The starting design is a 66-residue helical minibinder that lays its second and third helices, and the loop between them, against a bacterial NIF system FeS cluster assembly NifU N-terminal domain-containing protein. All structures and binding effects described here are computed, and none has been measured.

Target sequence: MDYESEVKQRFLSPNRVKSFEEGIAGVVSGESSDRTLNVWVRFQVQVINGLIRTIRFNVYGCPYTVAAVDWAAEWLEGRETGALLDLGMIDRRKELGVPVDRLGKLLLIEDAAAACQKKLERLTTQDGN

Starting binder sequence: NSEEEVEFIKEIIEQLIEILEELGLDKLAKIAKNMLEDIILNPDYNAEKLLEILEEYMEIVEESQQ

Co-folded model of the target and the binder:
Amino acid sequence: MDYESEVKQRFLSPNRVKSFEEGIAGVVSGESSDRTLNVWVRFQVQVINGLIRTIRFNVYGCPYTVAAVDWAAEWLEGRETGALLDLGMIDRRKELGVPVDRLGKLLLIEDAAAACQKKLERLTTQDGN
Amino acid sequence: NSEEEVEFIKEIIEQLIEILEELGLDKLAKIAKNMLEDIILNPDYNAEKLLEILEEYMEIVEESQQ
């Protein structure tokens, strides 16, 4: 086995694997998938005063994908919502030890986060009328 | 993917879920349940790559139990 210790730790104990109950205020959901890569990622973010108060995820994928999503959720929590567009997962590959042949899976994580931001923009547009 | 292939993969994932729950790895069991649900609803998955993922899961889990 040649997984790095951080990947194994995150994979075995992904802290934020959970769904929000329906009807919780300030929660948006965004997801992405690719059947060829066997990846599905869904983020749910609760936003209060422009900050990501709580972030949860569900995922289907290889151990590197699970660990990367867990890392991304941890990094996003507490940040301003603009961070949903600034994950930079390709730049963070080295920190996680993700092999080059799995980089496409990291881009799907960015897509799921971006989908959350698009939904937040729709809500602010509707409310800012 | 054929009905036989889907049923084979489903059985493997179900066995994995049982193992994970027995070990108290409930968050991983949830991830494996997501995988099972996706295969049932969307049978166009890549079976060979999925089996490779399941082997990687078992390798890490087995190592953690040493």

The binder's L28, I31, Y57 and I60 cover a largely nonpolar patch that includes target F11, L12, V17, P63 and V66. Its N34 hydrogen-bonds to a target strand, while D38 and E56 form salt bridges with target R35 and R102. Each new design mutates the working design, meaning the best one so far. Mutations always name binder residues.

Q15, on the first helix, has no steady contact with the target. Does Q15E reduce the binder's affinity? Yes, predicted affinity falls sharply, and the complex can no longer be modelled reliably. The contacts do not explain this. An added negative charge might disturb an already acidic helix, but that is a guess. The starting design stays.

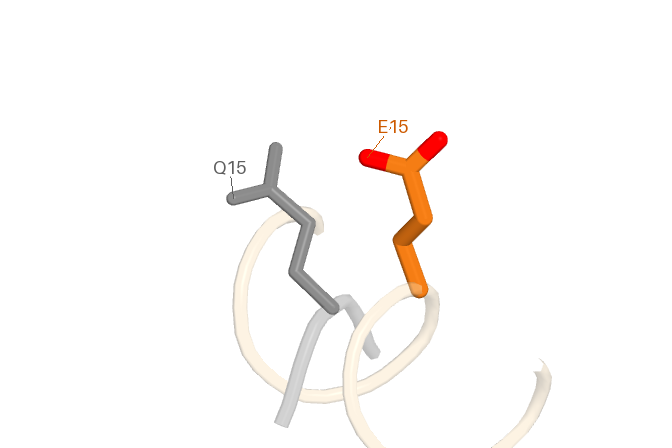
Q15E laid onto the earlier design's pose, with no target residue near enough to draw; close-ups show the old side chain in gray, the new one in orange and target residues in blue. Only one of the repeated predictions is pictured each time, with dashes for its possible hydrogen bonds; only those that persist from model to model count as bonds in the text.

K49 grazes target N38, while Y57 rests against target F11, G61, C62 and P63 and hydrogen-bonds to the G61 backbone. In which direction do K49Y and Y57A together push binding? Steeply downward, the prediction says. Y49 only brushes target T36 and N38, and A57 keeps just F11. Binder K27 and N34 also lose their bonds to the target backbone. Removing a large, well-seated ring is the likelier cause, though the pair cannot be separated. Neither mutation is kept.

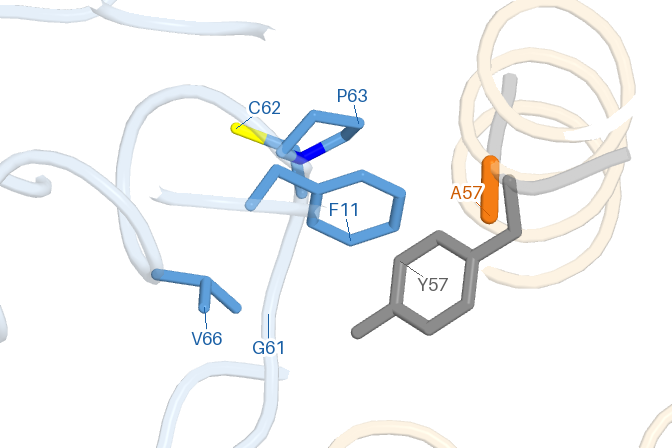
Y57A, shown with target F11, G61, C62, P63 and V66.

Y45, in the loop, lightly touches target R35, N38 and Y60. If the binder carried Y45H, would its binding get stronger? No, it is expected to stay about the same. Histidine grazes only R35, and binder E56 and I60 lose touch with target Y3. The tyrosine's glancing contacts apparently contribute little. The working design is unchanged.

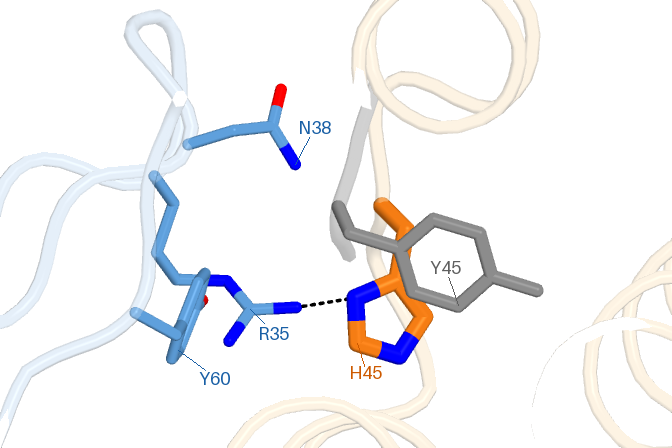
Y45H, shown with target R35, N38 and Y60.

L25 just reaches target L12, and I60 nestles among target Y3, K8, F11, L12 and P63. Do L25N and I60V reduce affinity? Yes, computed affinity drops a long way. N25 gains a hydrogen bond to the L12 backbone, but the shorter valine loses K8 and P63, and the backbone bonds made by binder K27 and N34 disappear. Looser packing at 60 or a polar group in place of leucine could be responsible. Both mutations are dropped.

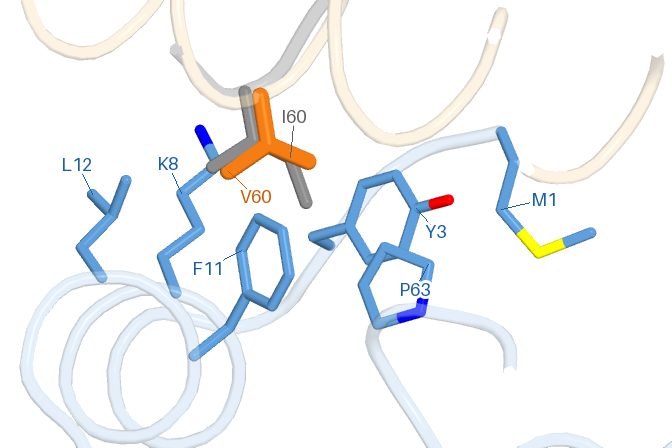
I60V, shown with target M1, Y3, K8, F11, L12 and P63.

I53 lies against target G61 and C62. Which way does I53K move binding? Far downward in the prediction, which finds no dependable placement for the binder. A long, charged side chain probably fits poorly so close to the target's backbone, where it would have to give up water. Isoleucine stays.

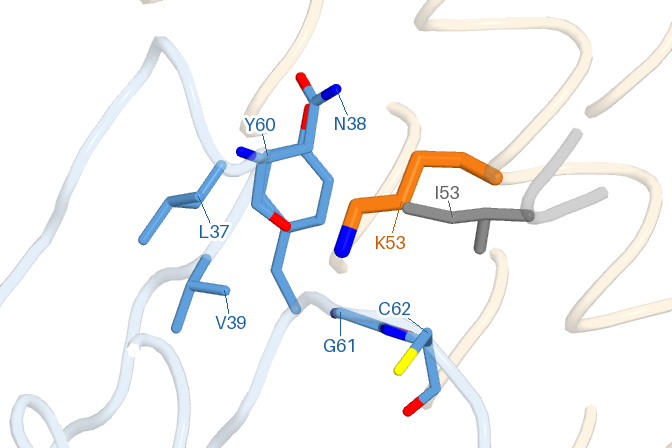
I53K laid onto the earlier design's pose, with target L37, N38, V39, Y60, G61 and C62.

Loop residue N46 hydrogen-bonds through its backbone to target N38. Would the binder hold more tightly with N46D? Yes, it is predicted to. D46 only skims N38, while binder E59 gains a hydrogen bond to the backbone of target M1 and E56 loses its contact with target Y3. These shifts offer no clear explanation. A negative charge may suit the neighborhood of target R35, although D46 forms no salt bridge. N46D enters the working design.

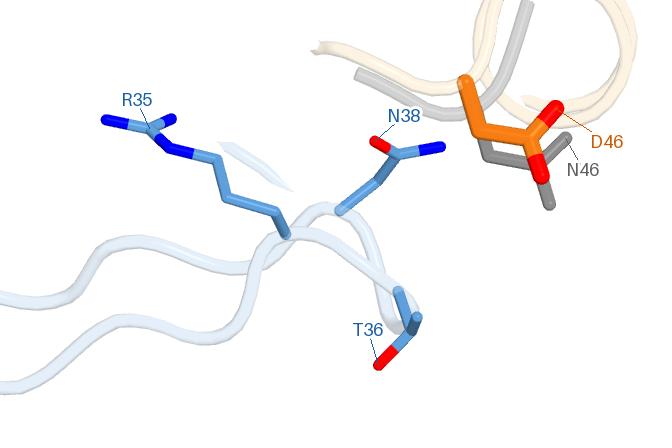
N46D, shown with target R35, T36 and N38.

K27 leans on target P14 and V17 and hydrogen-bonds to the V17 backbone. N34 meets target W40 and hydrogen-bonds to N58 and the V59 backbone. Do K27W and N34V lower affinity? Yes, predicted affinity plunges, leaving no trustworthy model of the complex. Valine's side chain cannot form hydrogen bonds, and tryptophan is much bulkier than lysine, so either could unseat the second helix. Neither is carried forward.

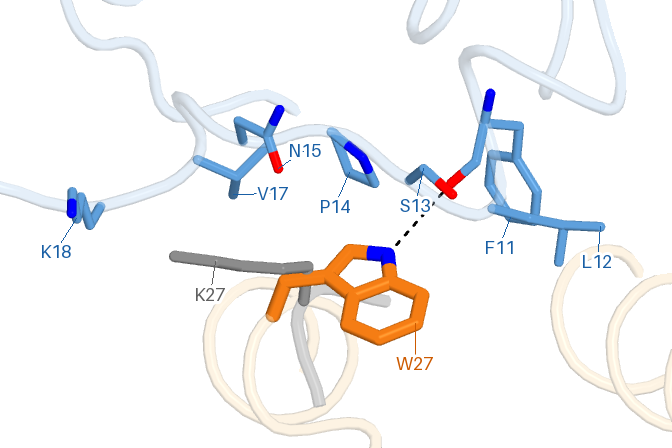
K27W, shown with target F11, L12, S13, P14, N15, V17 and K18.

In the working design, D44 now only grazes target R35, and E59 bonds to the backbone of target M1. In which direction do D44N and E59Y push binding? Nowhere much, by the prediction. N44 has no steady target contact, Y59 settles against target Y3, and binder E56 regains its hydrogen bond to Y3. These peripheral contacts may be interchangeable, or a gain may cancel a loss. The working design stands.

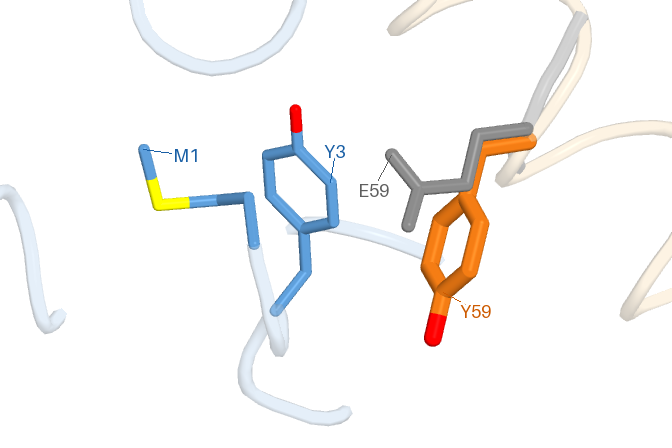
E59Y, shown with target M1 and Y3.

E18, on the first helix, makes no lasting contact with the target. If the binder carried E18A, would binding strengthen? No, the modelled binding is about the same. Alanine makes no steady contact either. At target Y60, binder L50 gains a contact and D38 loses a hydrogen bond. A helix-friendly residue away from the interface plausibly changes little. E18 is retained.

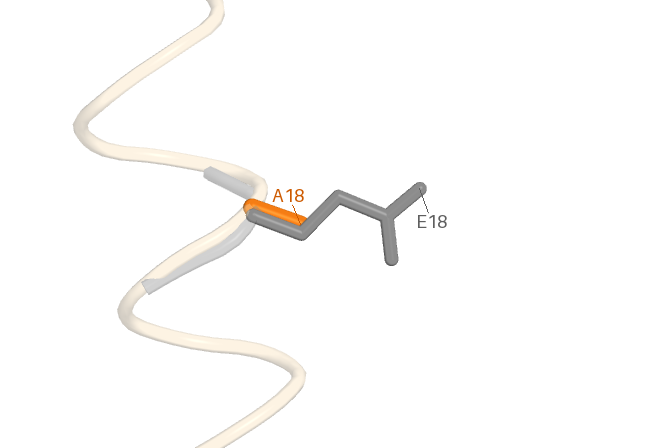
E18A, with no target residue close enough to be drawn.

L28 fits against target F11 and L12. Does L28W reduce affinity? Yes, the predicted loss is large, and the binder's position becomes uncertain. Tryptophan is also hydrophobic, so size and shape are the likely problem: a space that suits leucine may have no room for a rigid double ring. Leucine stays.

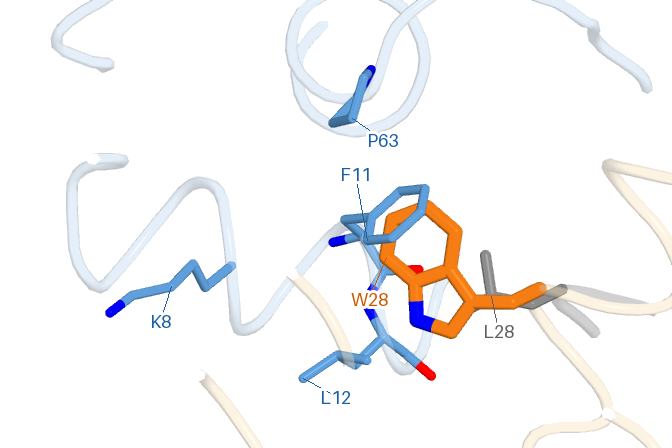
L28W laid onto the earlier design's pose, with target K8, F11, L12 and P63.

D38 forms a salt bridge with target R35, and it both contacts and hydrogen-bonds to target Y60. Where does D38N take binding? A long way down, as computed. The binder's new asparagine rests against target W40 instead, while K27 lets go of target V17 and N34 loses its bond to the V59 backbone. Asparagine is nearly the same shape as aspartate, which suggests that the negative charge helps hold the whole helix in place. The mutation is discarded.

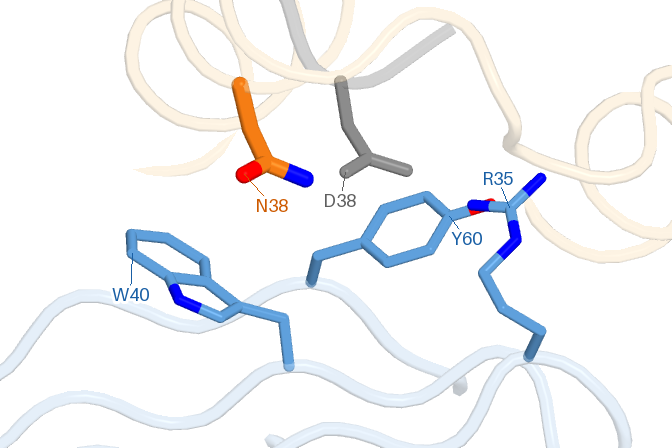
D38N, shown with target R35, W40 and Y60.

D44 still brushes target R35, and E59 still bonds to the backbone of target M1. Would D44P with E59K make binding stronger? No, it is predicted to weaken greatly, with no reliable bound arrangement. Both acids were replaced earlier at little cost, so the incoming residues are the suspects. Proline may distort the loop, or lysine may be repelled by target R102. Neither is adopted.

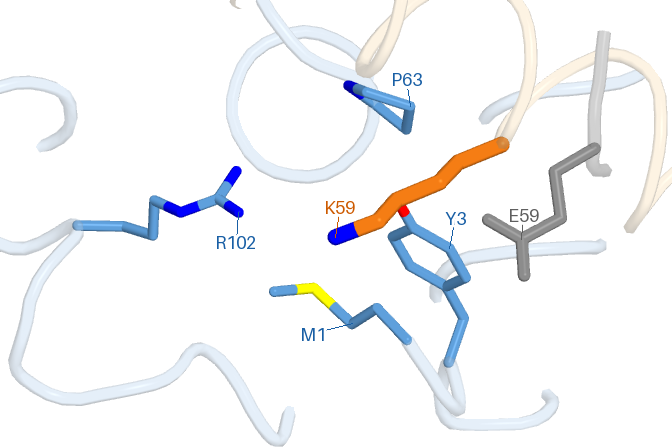
E59K laid onto the earlier design's pose, with target M1, Y3, P63 and R102.

E56 touches target P63 and pairs with target R102. Does E56Y cut affinity? Yes, the expected drop is steep. Tyrosine keeps the P63 contact but cannot form the salt bridge, and binder E59 loses its bond to target M1. The charge pair probably matters more than anything a ring can add here. Glutamate remains.

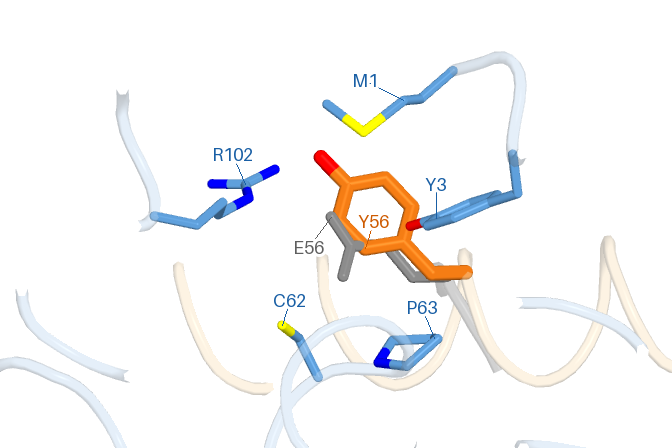
E56Y, shown with target M1, Y3, C62, P63 and R102.

K49 now hydrogen-bonds to the backbone of target T36. In which direction does K49M push binding? Neither way; predicted binding holds about level. Methionine gives up the hydrogen bond and lies against target N38. The lysine's charge and bond thus appear dispensable, or the new packing makes up for them. The working design does not change.

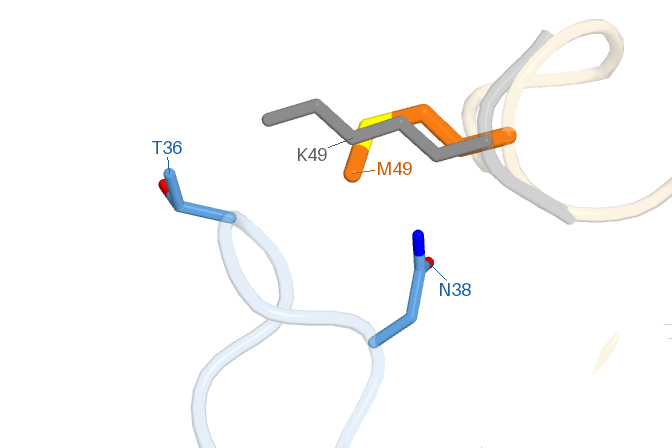
K49M, shown with target T36 and N38.

I31 contacts target V17, V59 and V66, while I53 now meets target N38 as well as G61 and C62. If the binder carried I31V and I53T, would it bind more strongly? No, computed binding stays about the same. V31 loses V17 but keeps V59 and V66, T53 only skims its neighbors, and binder E59 loses its bond to target M1. Both replacements keep isoleucine's branching near the backbone, which may be why they are tolerated together. They are not carried forward.

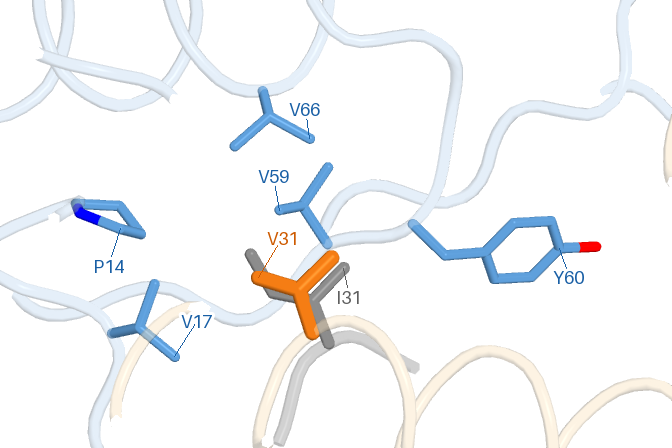
I31V, shown with target P14, V17, V59, Y60 and V66.

N34 touches target W40 and bonds to N58 and the V59 backbone, while D46 grazes target N38. Do N34A and D46N reduce affinity? Yes, predicted affinity decreases. Alanine loses the hydrogen bonds and just brushes target W40, V59 and Y60. N46 recovers its backbone bond to N38 and meets target T36, but binder K27, I53 and E59 each lose contact elsewhere. Since D46N undoes an earlier gain, the decline cannot be pinned on N34A alone. Both are set aside.

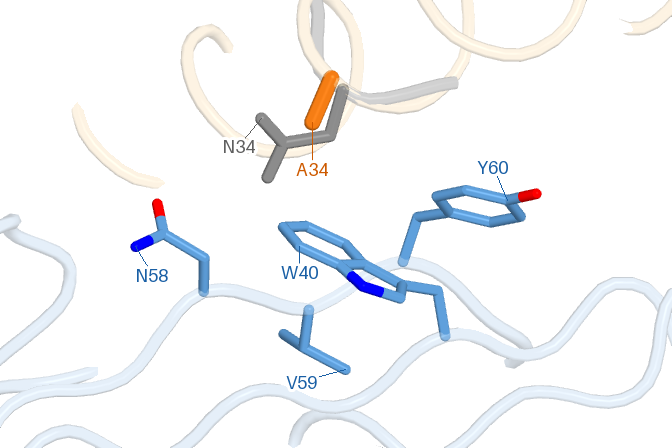
N34A, shown with target W40, N58, V59 and Y60.

K49 bonds to the backbone of target T36, and I53 lies against target N38, G61 and C62. Which way do K49E and I53T push binding? Upward, according to the prediction. E49 meets target L37 and forms a salt bridge with K105, and T53 hydrogen-bonds to target N38. Binder E52 also pairs with target R102, and N34 gains contact with target Y60, though I31 loses V17. Reversing the charge at 49 plausibly suits this basic edge of the target. I53T brought no gain alongside I31V, but neither of the present mutations is tested alone, so the credit belongs to the pair. Both join the working design.

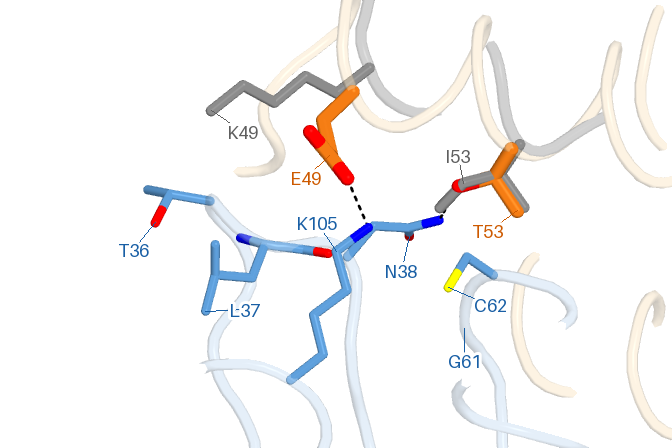
K49E and I53T, shown with target T36, L37, N38, G61, C62 and K105.

This is the best design overall. It carries N46D, K49E and I53T, is predicted to bind better than the start, and has an interface modelled with confidence.

Final binder sequence: NSEEEVEFIKEIIEQLIEILEELGLDKLAKIAKNMLEDIILNPDYDAEELLETLEEYMEIVEESQQ

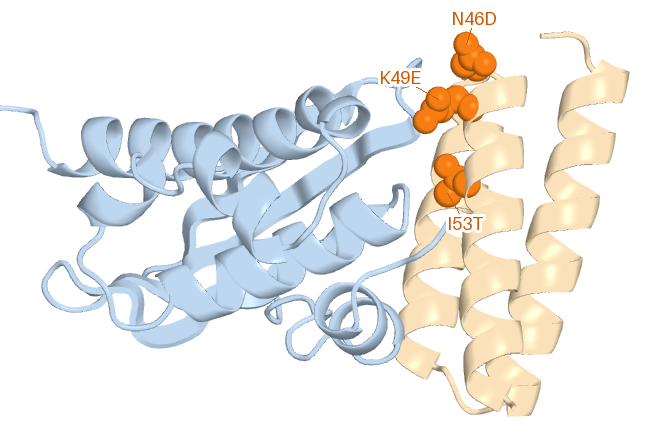
The final complex, with the target in pale blue, the binder in pale orange and the side chains that differ from the start as orange spheres.

For this target, the predictions favor a closely fitted nonpolar center with acidic residues around it. Over target F11, L12 and P63, they favor leucine rather than tryptophan at binder position 28, and probably a full-sized Y57 and I60, though those two were shortened only alongside other mutations. Position 31 appears to accept a slightly smaller nonpolar residue, and position 53 suits isoleucine or threonine but not lysine. K27 and N34, which hydrogen-bond to the target backbone, look worth keeping, again on evidence from paired mutations.

Around that center, the predictions favor D38 facing target R35, E56 facing R102, an aspartate at 46, and E49 facing K105 together with T53 bonding to N38. Positions 18 and 45 show some freedom. The changes to avoid are removing the charge at 38 or 56, crowding the center, and combining proline at 44 with lysine at 59. Q15E belongs with them, showing that even a residue away from the interface can decide the predicted outcome.